# Designing a helical minibinder for the anti-sigma-F factor RsbW

Target sequence, RsbW from Actinomycetes: MNDEGPGSRASGGMPAVDRSLDEVIELRLPAETYQIPLVRMLAQAVAARADYGLDAIADAKMAVDEACAQVVSTAAPGAAMTCQFTVSPEGIRFTVKTRTGQPEPPSERSFGWHVLTTLAANVSARSVPDPAEDGYALTLDLDLHREASG

Starting binder sequence, 68 residues: MTPEERAELARLKAILARKIAQSDHLIGEHQRMLARGEATPFDKERFRATVRLFLEEKTEIRRMIAAI

Computed backbone of the complex, before any changes:
């Protein structure tokens, strides 16, 4: 007997590939400007290994550089930043997190945001209270397209 | 080289050339922000560093185009 009308309340992966197979590459380093080139170099390597074209690798490097720069400029003194590359068949998602004293995330109307949305997709940022740190946890996310929009 | 390979290299060169033009556009936007005088000293240094990075990337892309 065939299963007619399966309960296709599919958990999050039915219209797209299940992300349980994603590879995550994570690093934690001081939220400081001199560290940004290291993250940029890793972005190049991760994108190259994922078979990104040369134009897409260039976008990835620049988007990651800008994202880290915004996080560094917002980070509380002495804070670390945690950078995460999530690699899937659809592409790479970059996430960077830090501790900040600022209650609001970077403005979507800022020049830096414009740069990010020019180089990457699905750019989002949030800042949530972190009582344990007496401040806020800032998270910035973006998608690095395998095919640069040109 | 086959006609197909020649066409693919031409397409790749065109894509890289367009990326250079995008970098030039972003460089110009950063330079305009520097000229406005509204940016803090920290932002100005960051914008200058970003322009240097785009210029370096353009140089690398030009080298790639010349090599293929």
């Amino acid at each position: 007997m065939n299963d007619e009308g399966p309960g296709s309340r599919a958990s999050g992966g039915m219209p797209a590939v299940d992300r349980s197979l994603d590879e995550v590459i994570e690093l934690r380093l001081p939220a400081e400007t001199y560290q940004i080139p290291l993250v940029r170099m890793l972005a190049q390597a991760v994108a190259a290994r994922a078979d990104y074209g040369l134009d897409a690798i260039a976008d990835a490097k620049m988007a990651v550089d800008e994202a880290c720069a915004q996080v560094v400029s917002t980070a509380a003194p002495g804070a670390a930043m945690t950078c995460q590359f999530t690699v899937s068949p659809e592409g790479i998602r970059f996430t960077v997190k830090t501790r900040t004293g600022q209650p609001e995330p970077p403005s979507e109307r800022s020049f830096g945001w414009h740069v990010l949305t020019t180089l990457a997709a699905n750019v989002s940022a949030r800042s949530v209270p972190d009582p344990a740190e007496d401040g806020y946890a800032l998270t910035l996310d973006l998608d690095l397209h395998r095919e640069a929009s040109g | 080289m086959t006609p197909e390979e020649r066409a693919e290299l031409a397409r790749l060169k065109a894509i890289l050339a367009r990326k250079i033009a995008q970098s030039d556009h972003l460089i110009g936007e950063h330079q305009r922000m520097l000229a406005r005088g509204e940016a803090t000293p920290f932002d100005k240094e960051r914008f200058r560093a970003t322009v240097r990075l785009f210029l370096e990337e353009k140089t690398e892309i030009r080298r790639m185009i010349a090599a293929i």

The target site combines an acidic helical face, carrying Asp55, Asp59, Asp65 and Glu66 alongside nonpolar Leu54 and Met62, with a loop and helix running from Arg109 through Phe111 to Leu119. The binder lays two helices, joined by a loop, across this surface.

All structures and binding effects described here are computed predictions, not measurements. Each mutant is made from and compared with the current lead, the best design up to that point.

## Helix 1 and its neighbours on helix 2

What happens when binder glutamate 29, in helix 1, is mutated to phenylalanine?

Result: The mutation is predicted to impair binding greatly. Glu29 rests against target Phe111 and His114 and hydrogen-bonds to the histidine. Phenylalanine cannot form that bond, but the mutant has no reliable bound model, so the cause is uncertain.

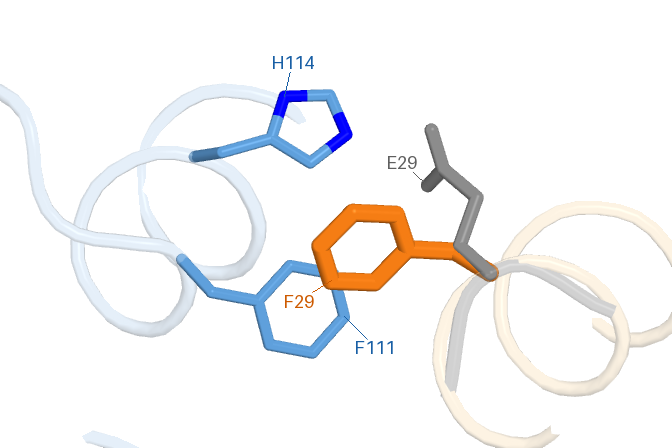
Glutamate 29 to phenylalanine, overlaid on the earlier pose, with the old side chain gray, the new one orange, and target Phe111 and His114 blue. Each close-up shows one of several predicted models, with close polar atoms joined by dashes; the description keeps to bonds found in a majority of the models.

How does the binder fare with glutamine 31 to lysine in helix 1 and leucine 55 to glutamate in helix 2?

Result: The calculation favors this mutant, which becomes the current lead. Neither position holds a steady contact with the target before or after. Charged side chains may suit solvent-facing positions, but the contacts do not explain the gain.

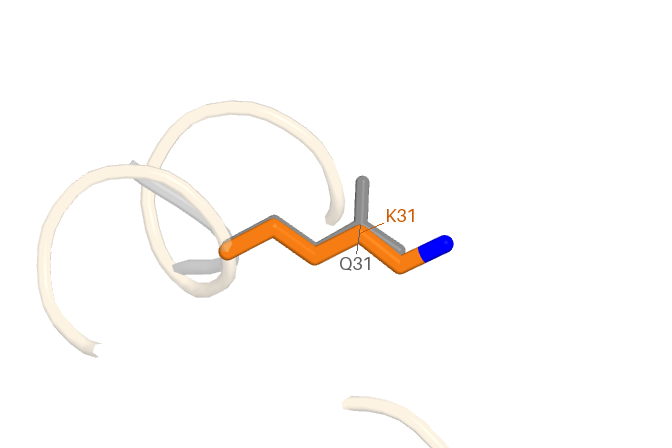
Glutamine 31 to lysine, with no target residue close enough to draw.

What follows from lysine 19 to isoleucine in helix 1, together with threonine 50 to arginine in helix 2?

Result: The pair is strongly disfavored by the calculation. Binder Lys19 lies against target Asp55 and Ala58 and forms a salt bridge with Asp59, while binder Thr50 only grazes target Glu66. The mutant cannot be placed with confidence. Losing the charge pair or crowding position 50 could be responsible.

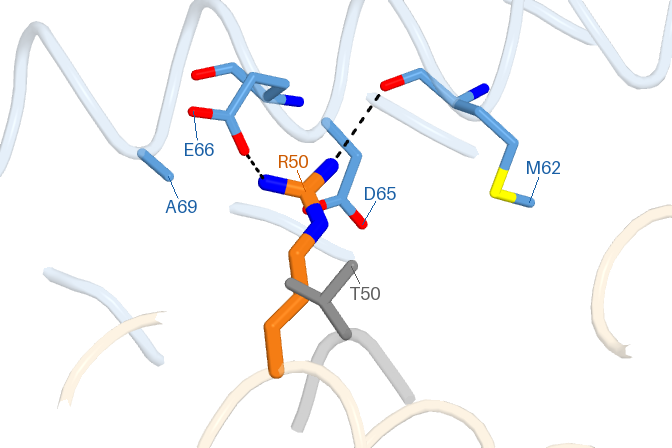
Threonine 50 to arginine, with target Met62, Asp65, Glu66 and Ala69.

What is the effect of glutamine 22 to histidine in helix 1 plus methionine 64 to leucine in helix 2?

Result: Predicted binding is severely impaired. Binder Gln22 brushes target residues including Asp59, Thr118 and Leu119, and binder Met64 makes a nonpolar contact with target Leu54. Both replacements are less flexible and may fit less easily, though no dependable pose is available to show it.

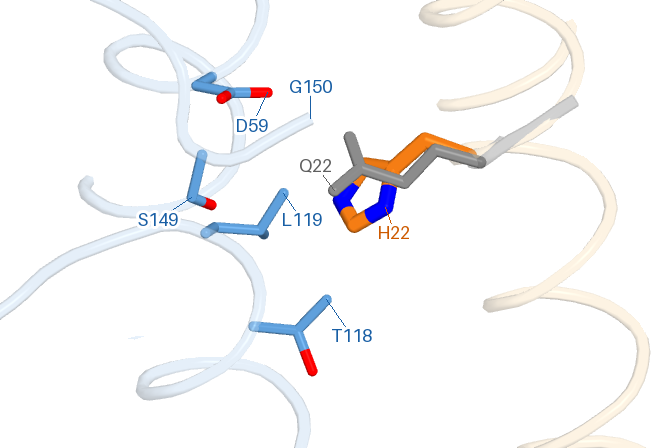
Glutamine 22 to histidine, overlaid on the earlier pose near target Asp59, Thr118 and Leu119.

## Along the paired helices

How does isoleucine 15 to lysine in helix 1, with arginine 46 to glutamine in helix 2, compare?

Result: Predicted binding is about unchanged, and the current lead stays. Binder position 15 touches target Asp55 either way. Binder Arg46 forms salt bridges with target Asp65 and Glu66, whereas Gln46, in a shifted pose, hydrogen-bonds to target Thr33 and touches Ser73. New contacts, including binder Leu16 against target Leu54, may offset the lost bridges.

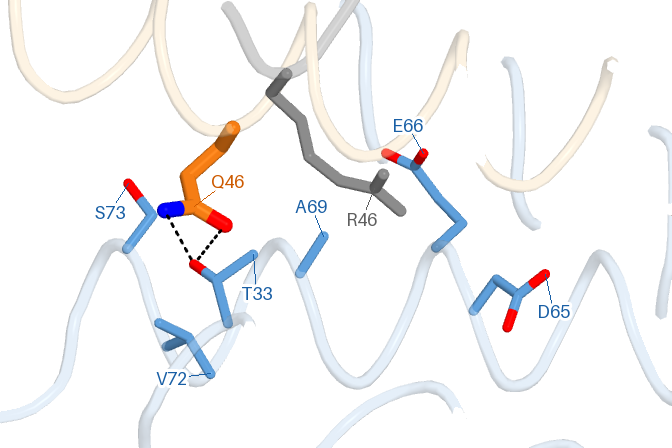
Arginine 46 to glutamine, with target Thr33, Asp65, Glu66 and Ser73.

What does alanine 49 to valine do in helix 2?

Result: It is predicted to improve binding and is carried forward. Neither side chain contacts the target consistently, and a salt bridge from binder Glu57 to target Lys61 disappears, so the contacts leave the improvement unexplained.

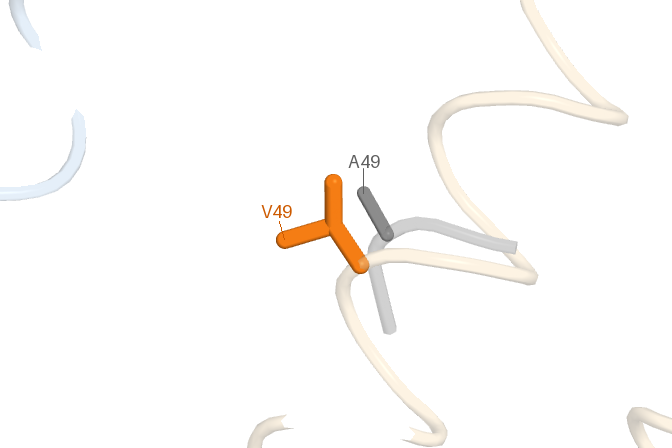
Alanine 49 to valine, with no target residue near enough to show.

What if helix 1 takes both lysine 19 to arginine and leucine 26 to valine?

Result: The calculation heavily disfavors this mutant. In the current lead, Lys19 pairs with target Asp59, and Leu26 nestles against target Thr118 and Leu119. The mutant yields no trustworthy pose. Arginine keeps the charge but changes its geometry, while valine is shorter and less suited to a helix; either could matter.

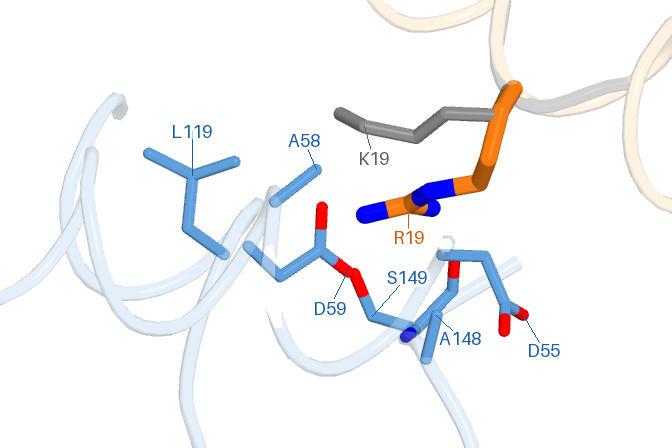
Lysine 19 to arginine, overlaid on the earlier pose near target Asp55, Ala58 and Asp59.

How do leucine 26 to phenylalanine in helix 1 and phenylalanine 42 to tryptophan in helix 2 fare together?

Result: They are predicted to impair binding greatly. Binder Phe26 retains target Thr118 and Leu119 and adds Val115. Binder Trp42 trades target Val72 for Thr74 and hydrogen-bonds to the Ser73 backbone. The pose shifts, however, separating binder Glu29 from target His114 and binder Leu53 from target Arg40. The added bulk may disturb the wider fit.

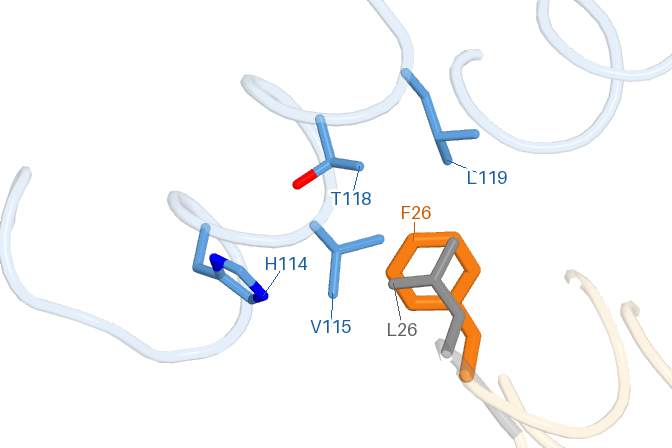
Leucine 26 to phenylalanine, with target His114, Val115, Thr118 and Leu119.

What comes of lysine 13 to glutamate and serine 23 to methionine, both in helix 1?

Result: The pair is predicted to improve binding greatly, and this mutant becomes the current lead. Neither position engages the target steadily, before or after. The binder settles differently, with its Ile15 reaching target Leu54 and its Arg18 forming a salt bridge with target Asp55. Binder Glu29 gives up its contact with target Phe111 and its hydrogen bond to His114, so that bond seems dispensable. The benefit appears indirect and cannot be assigned to either mutation alone.

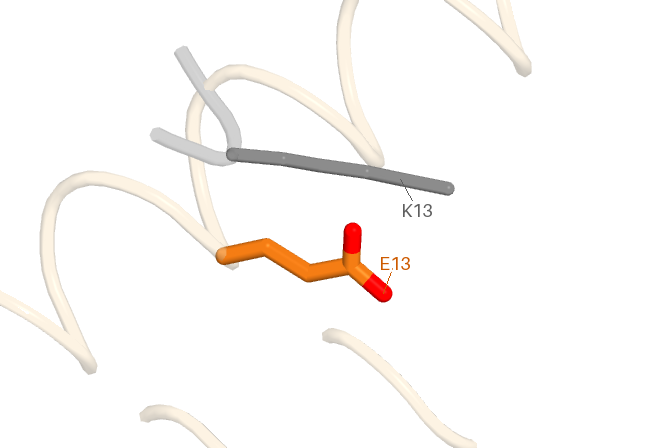
Lysine 13 to glutamate, with no target residue within drawing range.

## Around target Phe111 and the acidic face

How does helix 2 respond to aspartate 43 to glutamate with phenylalanine 47 to methionine?

Result: The mutant is disfavored by the calculation. Both positions still touch target Phe111, and Glu43 preserves the hydrogen bond to its backbone. Elsewhere, binder His25, Thr50 and Glu57 lose contact with target Thr118, Phe111 and Met62, respectively, suggesting a looser overall fit.

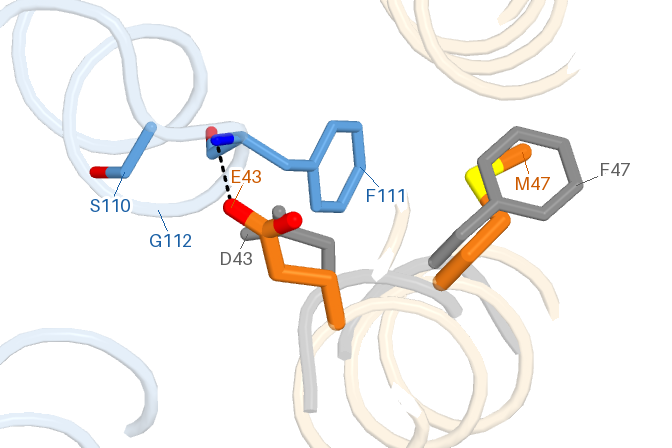
Aspartate 43 to glutamate and phenylalanine 47 to methionine, with target Ser110, Phe111 and Gly112.

What happens with binder arginine 46 to glutamate?

Result: A large loss of binding is predicted. Glu46 still touches target Ala69, but the salt bridges to target Asp65 and Glu66 give way to a negative charge beside Glu66, making repulsion a likely contributor. Binder Glu38 also loses its bridge to target Arg109.

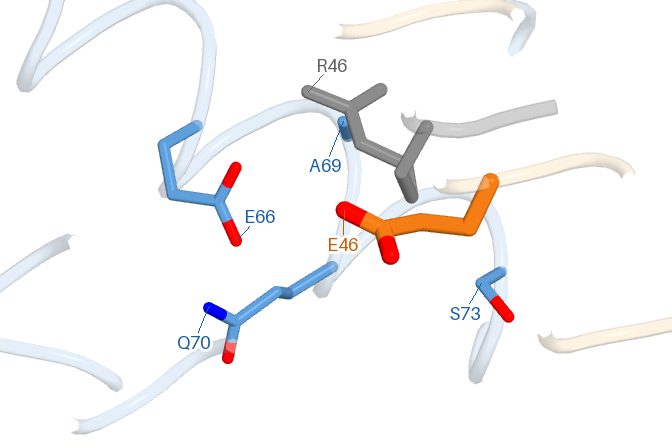
Arginine 46 to glutamate, with the old binder overlaid on the new pose near target Glu66 and Ala69.

And what happens with arginine 46 to lysine?

Result: This too is strongly disfavored by the calculation. Lys46 keeps the salt bridge to target Glu66 and touches Phe111, but loses Asp65 and Ala69. The bridge from binder Glu38 to target Arg109 again breaks. Positive charge alone seems insufficient in this pose, perhaps because arginine's broad guanidinium group can span the neighbouring acids.

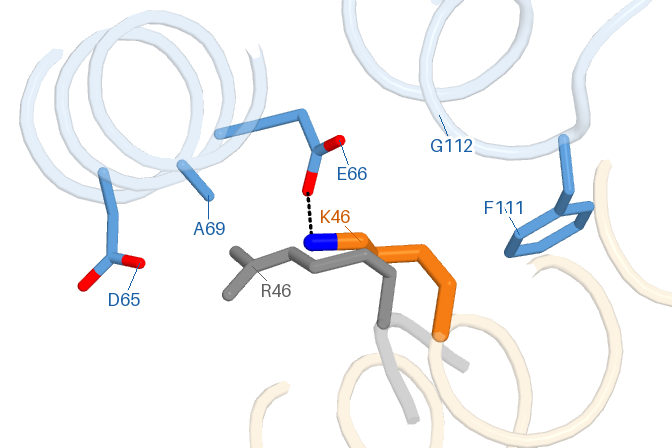
Arginine 46 to lysine, with target Asp65, Glu66, Ala69 and Phe111.

What is the effect of leucine 26 to methionine in helix 1 and glutamate 57 to methionine in helix 2?

Result: Together they are predicted to impair binding severely. Binder Leu26 now sits among target Phe111, His114, Val115 and Thr118, while binder Glu57 lies against target Ala58 and Met62 and pairs with Lys61. Methionine offers neither leucine's branched shape nor glutamate's charge, but without a credible mutant pose these explanations remain tentative.

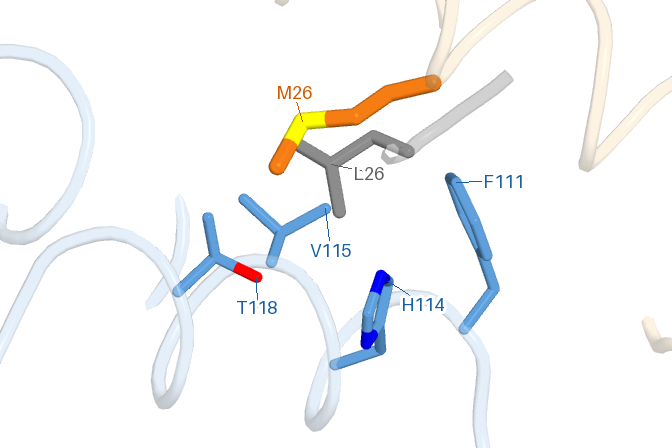
Leucine 26 to methionine, with target Phe111, His114, Val115 and Thr118.

How does phenylalanine 42 to tyrosine, near the start of helix 2, compare?

Result: The calculation finds little difference, and the current lead keeps Phe42. That ring touches target Ala69 and Ser73. Tyrosine stays against Ser73 and hydrogen-bonds to the Ala69 backbone, a bond that may only repay the cost of taking a polar group out of water.

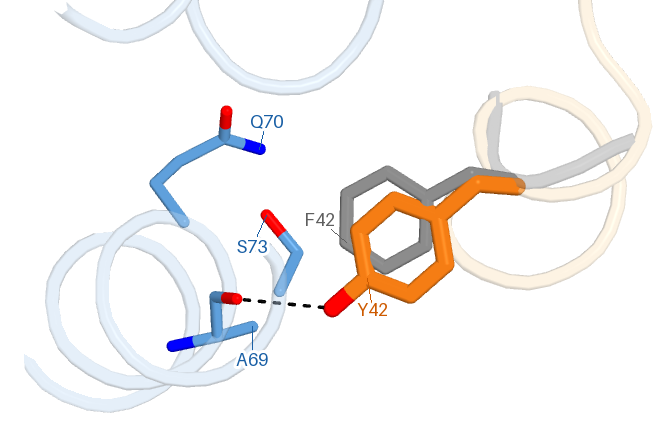
Phenylalanine 42 to tyrosine, with target Ala69, Gln70 and Ser73.

What follows from glutamine 22 to phenylalanine in helix 1 plus arginine 46 to tryptophan in helix 2?

Result: Predicted binding falls sharply. Binder Gln22 hydrogen-bonds to target Asp59 and touches Thr118, and binder Arg46 bridges target Asp65 and Glu66. Large neutral rings probably suit this acidic surface poorly, although the mutant's placement is too uncertain to tell.

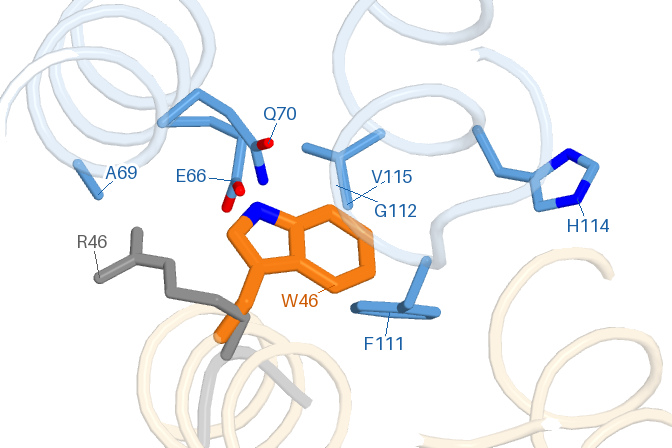
Arginine 46 to tryptophan, overlaid on the earlier pose near target Glu66, Ala69 and Phe111.

## The binder loop and the start of helix 2

What if glutamate 38 to arginine in the binder loop is combined with aspartate 43 to glutamate in helix 2?

Result: The combination is predicted to impair binding. Binder Glu38 pairs with target Arg109, and binder Asp43 hydrogen-bonds to the backbone of target Phe111. Neither replacement keeps a stable contact, and the pose shifts, parting binder Ile15 from target Leu54 and binder Arg18 from target Asp55. Either mutation may loosen the hold on the target loop.

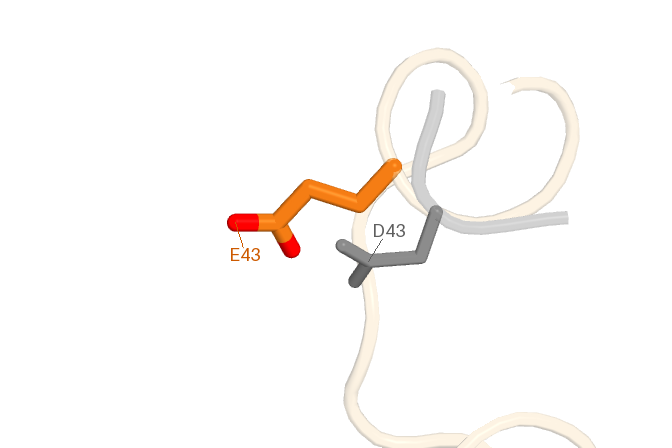
Aspartate 43 to glutamate, with the old binder overlaid on the new pose and no target residue close enough to draw.

What does phenylalanine 47 to tryptophan do in helix 2?

Result: The calculation strongly disfavors it. Trp47 still meets target Phe111, but the binder moves. Its Ile15 and Arg18 lose target Leu54 and Asp55, respectively, and new contacts such as binder Leu16 with target Leu54 apparently fail to compensate. The larger ring may not fit the existing arrangement.

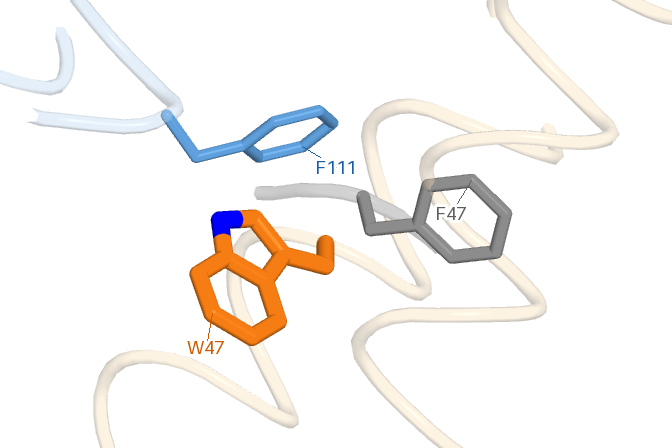
Phenylalanine 47 to tryptophan, with target Phe111.

How does the binder fare with glutamate 38 to aspartate in its loop?

Result: This mutation is predicted to impair binding. Asp38 keeps the negative charge but loses the salt bridge to target Arg109, plausibly because it is shorter. The pose shifts, bringing binder Leu26 onto target Leu119 while again separating binder Ile15 and Arg18 from target Leu54 and Asp55.

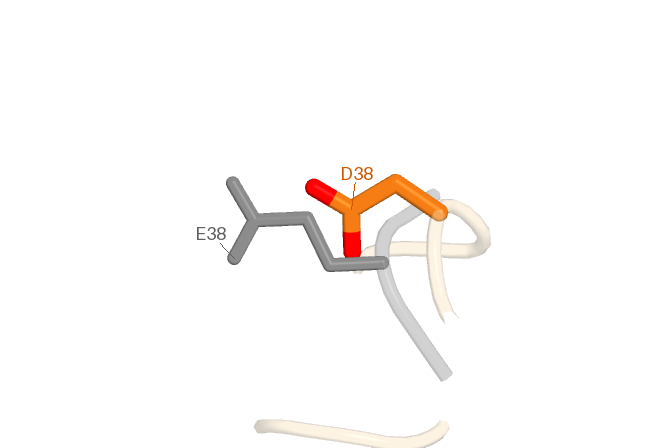
Glutamate 38 to aspartate, with the old binder overlaid on the new pose and no target residue near enough to show.

## The whole interface

The best design carries lysine 13 to glutamate, serine 23 to methionine, glutamine 31 to lysine, alanine 49 to valine and leucine 55 to glutamate. It is predicted to bind far better than the start, with a confidently modelled interface, although none of these residues steadily touches the target.

Final sequence: MTPEERAELARLEAILARKIAQMDHLIGEHKRMLARGEATPFDKERFRVTVRLFEEEKTEIRRMIAAI

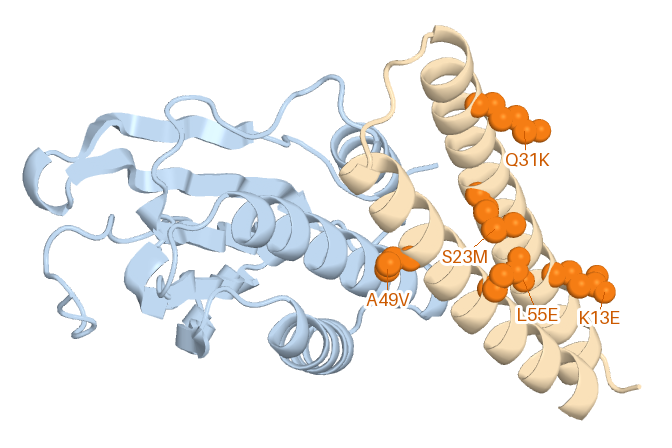
The final complex, with the target pale blue, the binder pale orange, and side chains that differ from the start as orange spheres.

The predictions favor a binder that matches the target's charges with side chains of suitable reach. Binder Arg18, Lys19 and Gln22 meet target Asp55 and Asp59, and binder Arg46 spans target Asp65 and Glu66. Lysine and glutamate are poor substitutes at position 46, though glutamine is tolerated in an earlier double mutant with a shifted pose. Binder Glu38 and Glu57 pair with target Arg109 and Lys61, and position 38 prefers glutamate to aspartate.

The favored packing surrounds target Phe111 with binder Leu26, His30, Met33 and Phe47, while binder Asp43 holds its backbone. Binder Leu53 and Phe54 cover target Met62, binder Ile15 and Met64 cover target Leu54, and position 42 accepts phenylalanine or tyrosine.

The predictions argue against phenylalanine at binder position 29 and tryptophan at 47. Less certainly, because the evidence comes from double mutants, they also discourage replacing Lys19, Gln22, Leu26 or Asp43. They favor preserving the contacting side chains and seeking gains at the positions around them.